Mutating a minibinder against bacterial hypoxanthine phosphoribosyltransferase

The target is bacterial hypoxanthine phosphoribosyltransferase.

Target sequence: MYKGIMQGIQNTVFINQKKFKVLIKESEIQQLVSNIAERINEDYIGKHPLFLIVLKGSMFFASDLLRKIELECEIDTVSAKSYGNYMKSTGEVNLMISKLDVTGKDIIIIEDIVDTGYTLNKLIDKLKFLNPASIEVATLLSKPSMRKINIDLKYIGLEIPPFFVIGYGLDFAELGRNLPAIYSHEEE

Starting binder sequence: MSAREVLEELRRSLRRTRFRVELRDRGRDGDGPYATLEFFDGDEVVKEVTVSSSGRLVEKDLRREDRRLSRFEETRFSVFFRMLQFQFRHLR

Backbone model:
Amino acid sequence: MYKGIMQGIQNTVFINQKKFKVLIKESEIQQLVSNIAERINEDYIGKHPLFLIVLKGSMFFASDLLRKIELECEIDTVSAKSYGNYMKSTGEVNLMISKLDVTGKDIIIIEDIVDTGYTLNKLIDKLKFLNPASIEVATLLSKPSMRKINIDLKYIGLEIPPFFVIGYGLDFAELGRNLPAIYSHEEE
Amino acid sequence: MSAREVLEELRRSLRRTRFRVELRDRGRDGDGPYATLEFFDGDEVVKEVTVSSSGRLVEKDLRREDRRLSRFEETRFSVFFRMLQFQFRHLR
Repeated sequence: MYKGIMQGIQNTVFINQKKFKVLIKESEIQQLVSNIAERINEDYIGKHPLFLIVLKGSMFFASDLLRKIELECEIDTVSAKSYGNYMKSTGEVNLMISKLDVTGKDIIIIEDIVDTGYTLNKLIDKLKFLNPASIEVATLLSKPSMRKINIDLKYIGLEIPPFFVIGYGLDFAELGRNLPAIYSHEEE
Repeated sequence: MSAREVLEELRRSLRRTRFRVELRDRGRDGDGPYATLEFFDGDEVVKEVTVSSSGRLVEKDLRREDRRLSRFEETRFSVFFRMLQFQFRHLR
């Protein structure tokens, strides 16, 4: 006995004239999030982690993840624009990071997706100057084939090929973030 | 992209799981190129999948009844098969 999967049944959206088909359904995302939450709840028993949300992309992932955390915890945010460009106001970026109350805390960075790892590594390096107790990363998605540096990702929802994806916080030119599922660009 | 290239990408996607995948057959049928993959949990074959360049996918669940996959593991397979369908549309 066998069954056909997804043949002829695809949710399709168009953003800026590019075709996207569902890759990860809303219910499947929630299973990935629940798994990450369970692992964090187990690993941080007796601790009070600070979750650091990297906006805007991780907004929906963080909201769903954090409502499944059963620990006393703190929540703060950082914008990807604030730390992603060295060739601009480095002083302004450093000032924003220095205002985070992270000293002595167990930090869990929440990301939507990690590709090369460069932007995340810069955030980690800057946080280290503030003497946290620990830094770990939780990411919904990872594209390991695109990694350019060695970076430790402790909590990964799913490792995927280098698909171009949108939805659930991920965007194409700021569009598609509010799609309830994750969609992959279909060439043509 | 060849079936071998697709297999290598899929193996990379499974590297943090206990599952591994092997190519068991490839050829052509009325829909063009196809491949048959077997998925293992340890030494036990748990699923067999045949995918074609048309995007058609046929799954056989080969698990023993007393060996259940968790809901998370089932989700990973469902997403993995969808990724497989996306990649096989370009198989030559």

All structures here are modelled, and every effect on binding is predicted from them rather than measured.

Round 1. The reference is the best design so far, initially the starting binder. What does the mutation F72A in its second helix do?

Result: Predicted binding is about unchanged, and the reference stays. F72 rests against target L32 and N35, whereas alanine only grazes target Q31 and N35. The ring appears to add little despite lying at the interface.

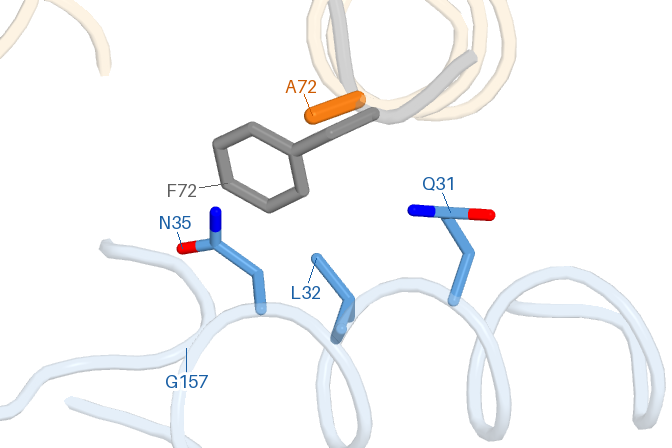
F72A beside target Q31, L32, N35 and G157, with the old side chain gray, the new one orange and target residues blue. Only one of the repeated predictions is pictured each time, with dashes for its possible hydrogen bonds; the discussion ignores those that don't recur across predictions.

Round 2. How does S13H+L57S, in helix 1 and strand 4, fare?

Result: It comes out behind in the prediction and is dropped. Binder S13 lightly brushes target E159, I160 and P161, while L57 has no stable contact. The variant cannot be placed reliably, so its contacts are unknown. Histidine might crowd the target loop, or losing leucine might unsettle the binder's fold.

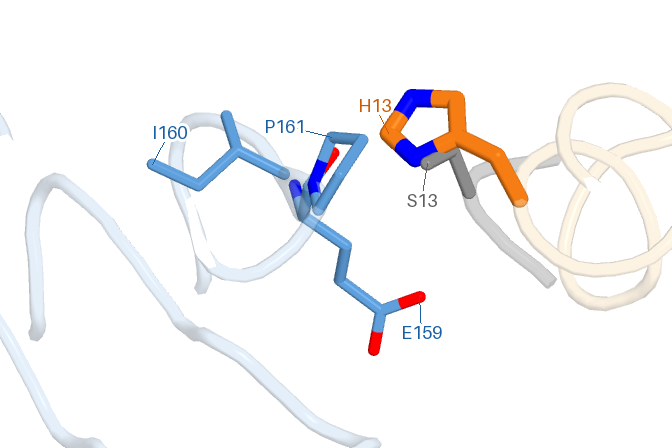
S13H with target E159, I160 and P161.

Round 3. What follows from V6I+R12L, both in helix 1?

Result: The pair is predicted to improve binding greatly and becomes the reference. R12 lies against target S145, while leucine meets P144 as well. Position 6 has no lasting target contact before or after, and binder R15 now sits near the like-charged target R147. A compact nonpolar side chain plausibly suits the proline ring, although neither mutation is tested alone.

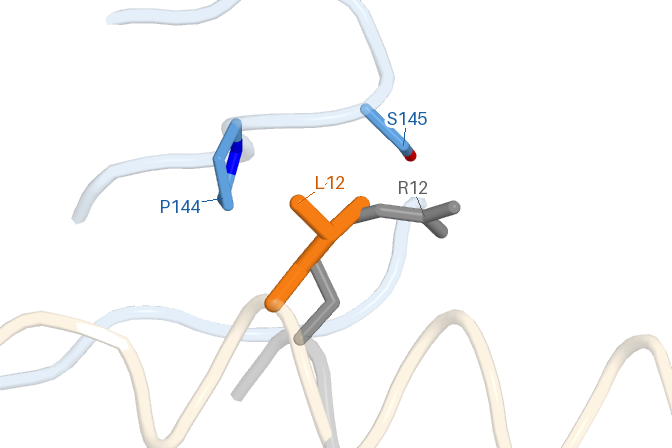
R12L beside target P144 and S145.

Round 4. How does L12F+S13N, in the same helix, compare with the reference?

Result: It falls behind in the prediction and is not kept. Phenylalanine retains target P144 but loses S145. In the reference, binder S13 hydrogen-bonds to the backbone of target E159, a residue that asparagine only skims. Binder R16 also loses target I156. Either larger side chain may fit poorly here.

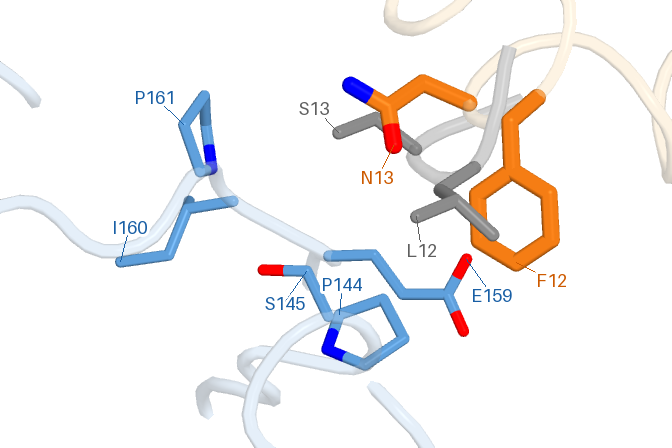
L12F+S13N near target P144, S145, E159, I160 and P161.

Round 5. What is the effect of R15E+V79A, one mutation in each helix?

Result: The pair is predicted to impair binding severely and is discarded. R15 forms a salt bridge with target E159, and V79 nestles against target I24, E28 and L158. The variant has no dependable modelled placement. Putting an acid beside E159 and shrinking a nonpolar contact could each be costly.

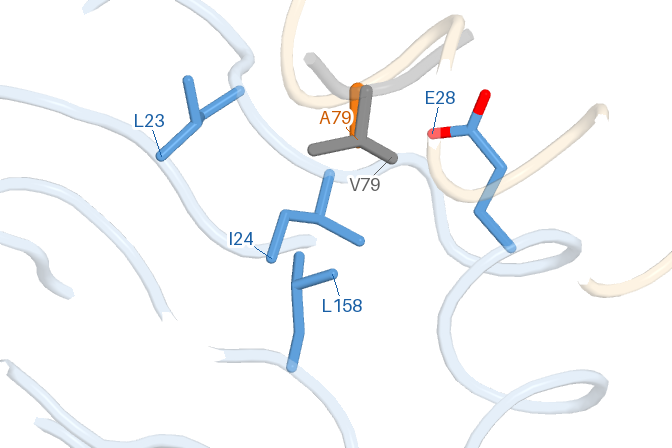
V79A laid onto the earlier design's pose, with target I24, L23, E28 and L158.

Round 6. What happens with E9D+R16M, in helix 1 and the loop after it?

Result: The variant comes out behind in the prediction, so the reference stands. E9 hydrogen-bonds to target S145 and lies against P161, while the shorter aspartate merely grazes P161. Methionine still touches target E159 but gives up R16's salt bridge to it and the contact with target I156. Binder L12 loses target S145 too. Either lost polar interaction could matter.

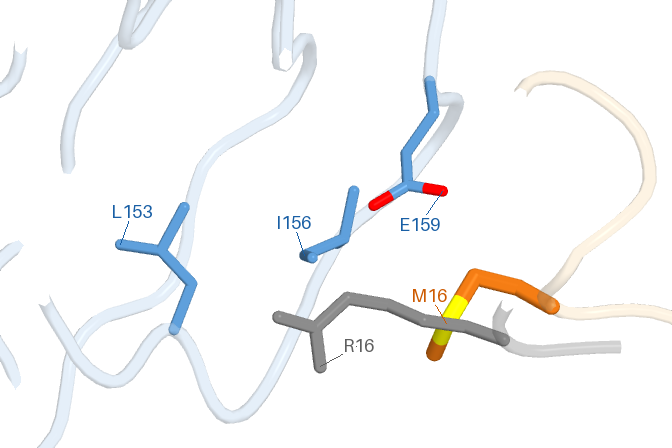
R16M beside target L153, I156 and E159.

Round 7. How does V46I, in strand 3, affect the design?

Result: It is predicted to improve binding and is carried forward. Neither valine nor isoleucine makes a consistent target contact here, so the contacts do not explain the gain.

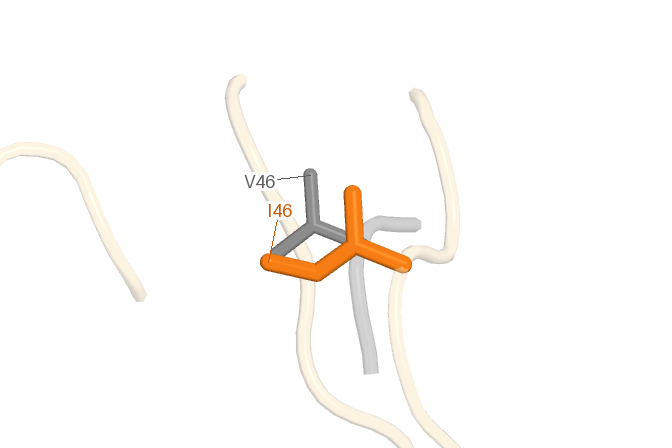
V46I, with no target residue near enough to draw.

Round 8. Where does V79I+F80Y, in helix 2, leave the design?

Result: It comes out ahead in the prediction and is the new reference. Isoleucine keeps valine's contacts with target I24, E28 and L158 and also reaches L32. F80 has no settled contact, but tyrosine leans on target L158 and hydrogen-bonds to the backbone of E159. Nearby, binder M83 trades target P161 for L23 and I24, among other shifts. Fuller nonpolar packing and the added hydroxyl may both help, but their shares are not separated.

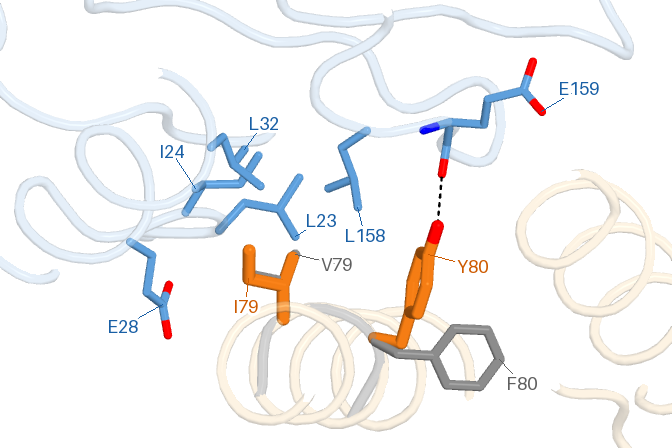
V79I+F80Y among target L23, I24, E28, L32, L158 and E159.

Round 9. What does E9D+R71F, spanning both helices, do?

Result: It is predicted to impair binding and is set aside. Aspartate keeps target P161 but loses E9's hydrogen bond to S145 and contact with P162. Position 71 touches target Q31 as either arginine or phenylalanine. The contacts point toward the shortened acid, though this pair alone cannot establish that.

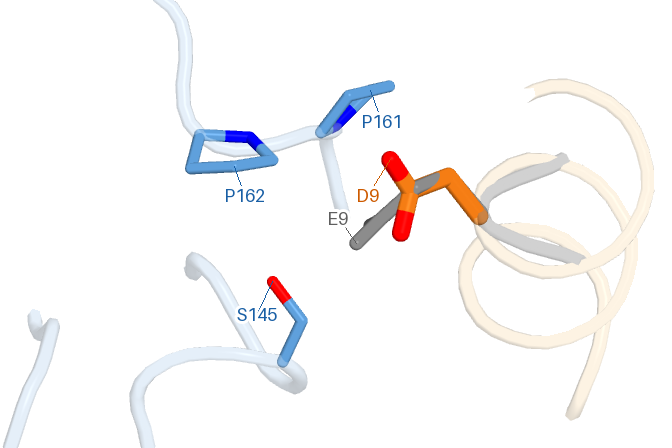
E9D beside target S145, P161 and P162.

Round 10. How does the design respond to E9K+F86Q, in helices 1 and 2?

Result: It comes out far behind in the prediction, and neither mutation is kept. Lysine lies along target S145, P161 and P162 without E9's hydrogen bond. F86 sits against target F163, S184 and E186, whereas glutamine hydrogen-bonds to S184 and the backbone of V22. Binder I79 also loses target L32, and binder M83 loses target I24. The new hydrogen bonds apparently do not offset the combined losses.

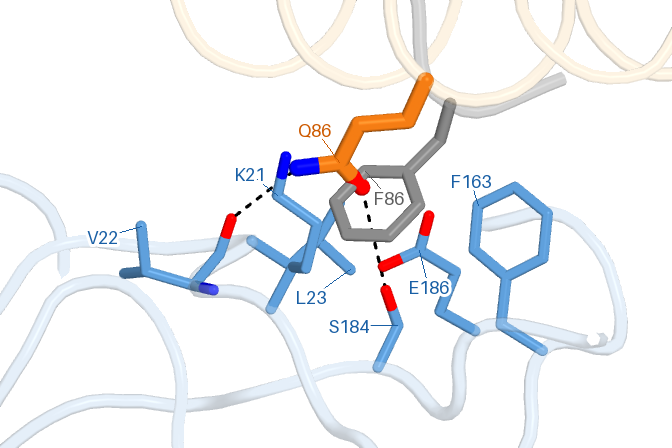
F86Q with target K21, V22, L23, F163, S184 and E186.

Round 11. What about E9K+S13A, both in helix 1?

Result: This pair is predicted to impair binding, leaving the reference in place. Lysine keeps target P161 and P162 but lacks the hydrogen bond to S145. Alanine touches target E159 but has no hydroxyl to bond with its backbone as serine does. Simple contact seems a poor substitute for at least one of these bonds.

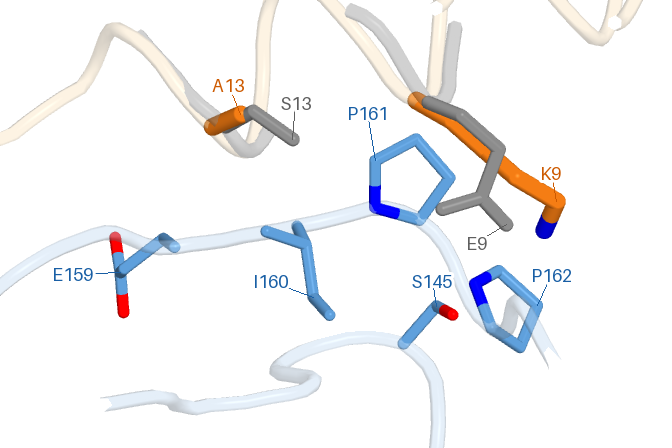
E9K+S13A near target S145, E159, I160, P161 and P162.

Round 12. How does F72N+M83L, in helix 2, turn out?

Result: It lands behind the reference in the prediction and is dropped. Asparagine keeps target N35 and exchanges L32 for Q31. Leucine keeps target L23 and F163 and adds P161, but loses methionine's contacts with I24 and I160. Since position 72 tolerates alanine in round 1, the branched leucine is the likelier cause, though it is not tested alone.

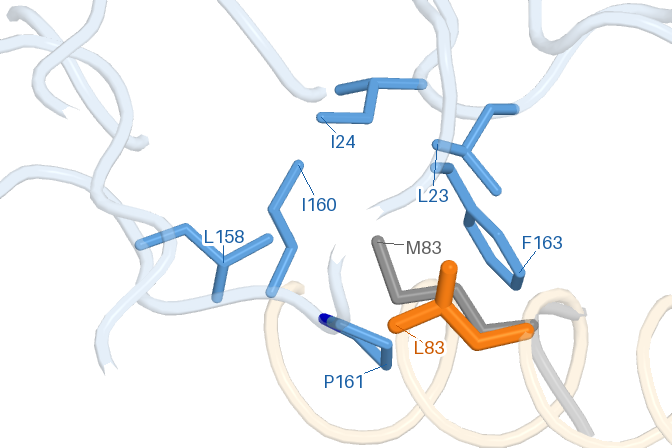
M83L among target L23, I24, L158, I160, P161 and F163.

Round 13. What does Y80R, in helix 2, do on its own?

Result: It is predicted to impair binding greatly, so Y80 stays. Arginine only brushes target L158 and lacks tyrosine's hydrogen bond to the E159 backbone. Binder S13 loses its bond to that backbone as well. Binder R76 gains a hydrogen bond to the backbone of target G157, and binder R89 a salt bridge with target E186, but these do not compensate. Tyrosine may help seat both helices against this loop.

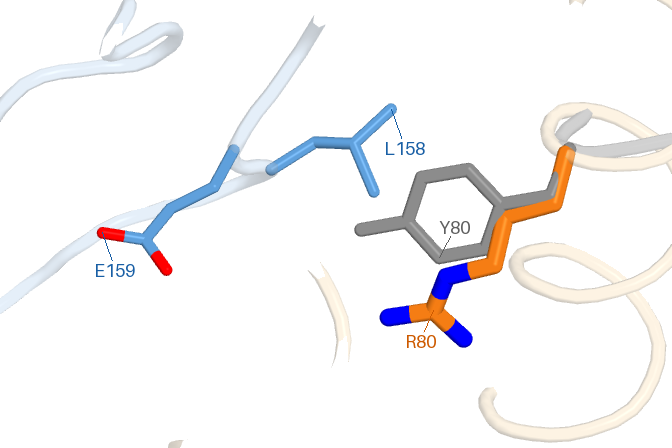
Y80R beside target L158 and E159.

Round 14. And the neighboring mutation I79A?

Result: Alanine comes out behind in the prediction and is not adopted. Isoleucine spans target I24, E28, L32 and L158, while alanine scarcely reaches E28 and L158. A new hydrogen bond from binder S78 to target E28 seems insufficient to make up for underfilling this largely nonpolar patch.

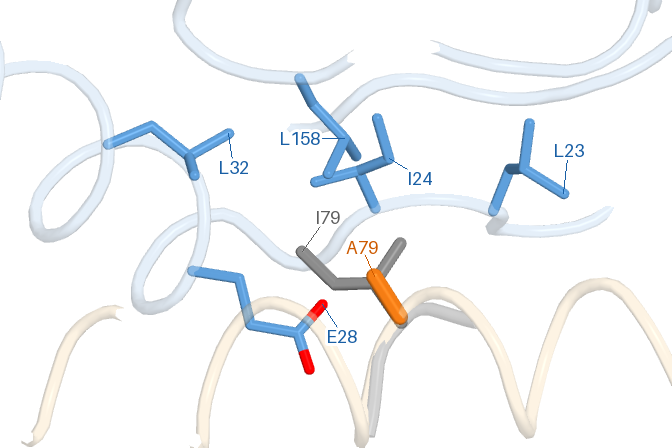
I79A with target L23, I24, E28, L32 and L158.

Round 15. What comes of changing both positions with I79V+Y80L?

Result: The combination is predicted to impair binding, and the reference holds. Valine keeps target I24, E28 and L158 but falls short of L32. Leucine makes no persistent contact, forfeiting tyrosine's packing with target L158 and its bond to the E159 backbone. Nonpolar character alone appears insufficient without the reach or hydroxyl of the reference residues.

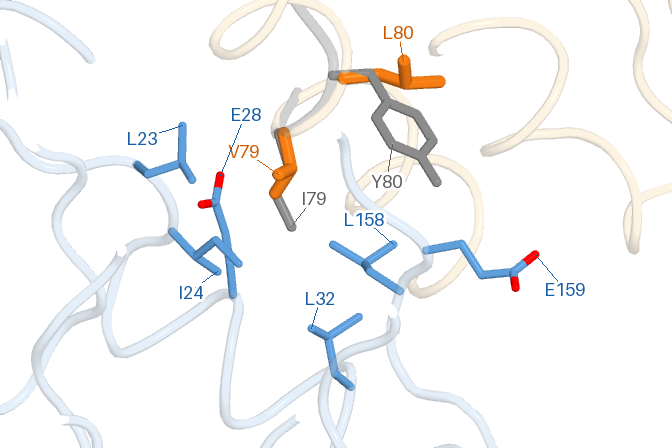
I79V+Y80L among target L23, I24, E28, L32, L158 and E159.

Round 16. How does R71A, early in helix 2, compare?

Result: It comes out about level in the prediction, and R71 is retained. Arginine rests on target Q31, which alanine hardly reaches, so that contact seems to contribute little.

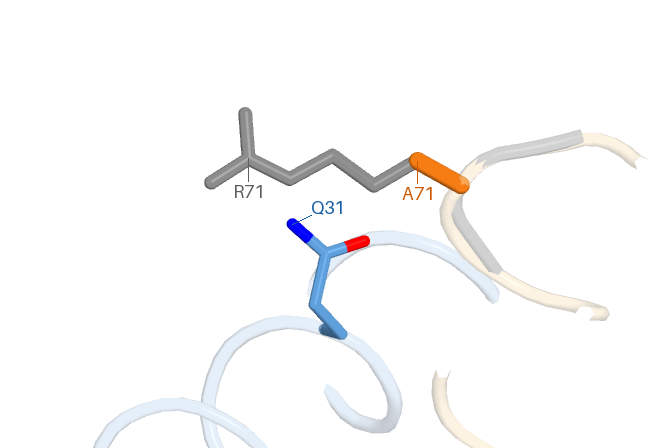
R71A beside target Q31.

Round 17. What is the outcome of E9W+Y80L, one in each helix?

Result: The variant falls behind in the prediction and is discarded. Tryptophan gives up target S145 and P162, lying instead against I160 and P161 and hydrogen-bonding to the E159 backbone. L80 again loses tyrosine's contacts, and binder L12 and R16 lose packing with target S145 and E159, respectively. Whether tryptophan itself helps or harms is unresolved.

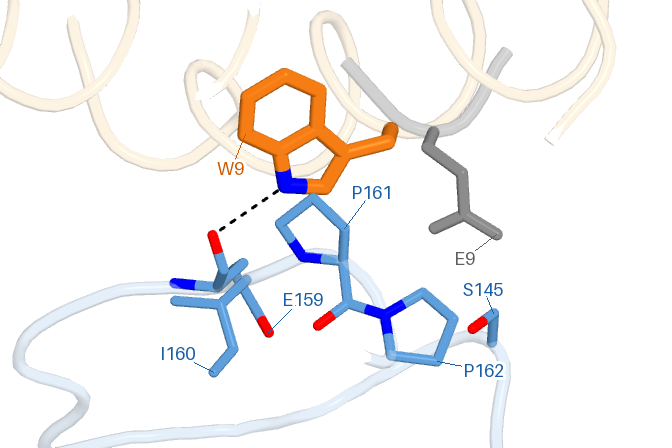
E9W near target S145, E159, I160, P161 and P162.

Round 18. What does R71F do by itself?

Result: Predicted binding stays about the same, and the reference is unchanged. Phenylalanine touches target Q31 as arginine does. Because round 9 starts from this same reference, its setback can reasonably be attributed to E9D.

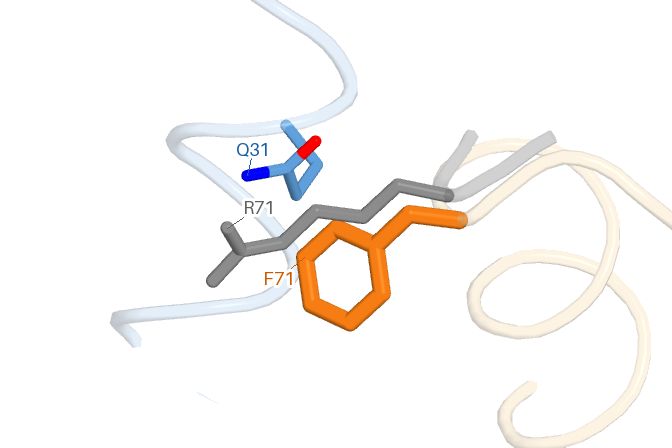
R71F beside target Q31.

The best design is the reference from round 8. It carries V6I+R12L+V46I+V79I+F80Y and comes out far ahead of the starting binder in the prediction, with a confidently modelled interface.

Final binder sequence: MSAREILEELRLSLRRTRFRVELRDRGRDGDGPYATLEFFDGDEVIKEVTVSSSGRLVEKDLRREDRRLSRFEETRFSIYFRMLQFQFRHLR

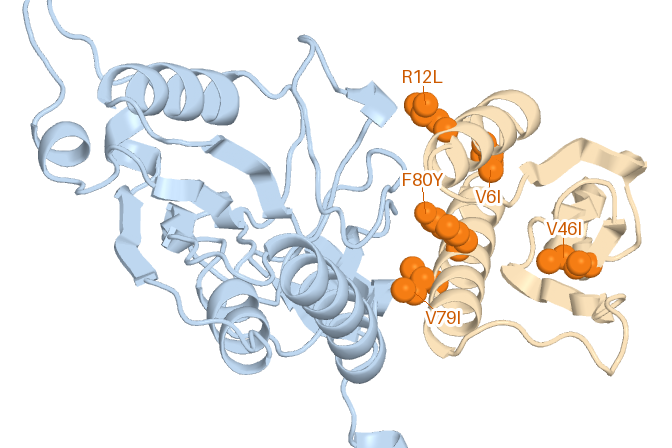
The whole final complex, with the target pale blue, the binder pale orange and side chains that differ from the start as orange spheres.

On binder helix 2, the predictions favor close nonpolar packing supported by a hydrogen bond to the target's backbone. The clearest cases are isoleucine at 79, against target I24, L32 and L158, and tyrosine at 80, against target L158 and the E159 backbone. Paired mutations suggest, less firmly, keeping flexible methionine at 83 and aromatic phenylalanine at 86, both beside target F163. Binder position 71 tolerates alanine or phenylalanine, and 72 tolerates alanine in the starting design.

Along binder helix 1 and the following loop, the predictions favor glutamate at 9, long enough to hydrogen-bond to target S145, leucine at 12 against target P144, a small serine at 13 bonding to the backbone of target E159, and arginines at 15 and 16 pairing with that residue's charge. These preferences rest on paired mutations. Away from the interface, isoleucine at 46 is favored for reasons the contacts do not reveal.

The predictions argue against shortening E9, cutting position 79 down to alanine or placing arginine at 80, and more tentatively against larger residues at 13 or removing the positive charges that face target E159.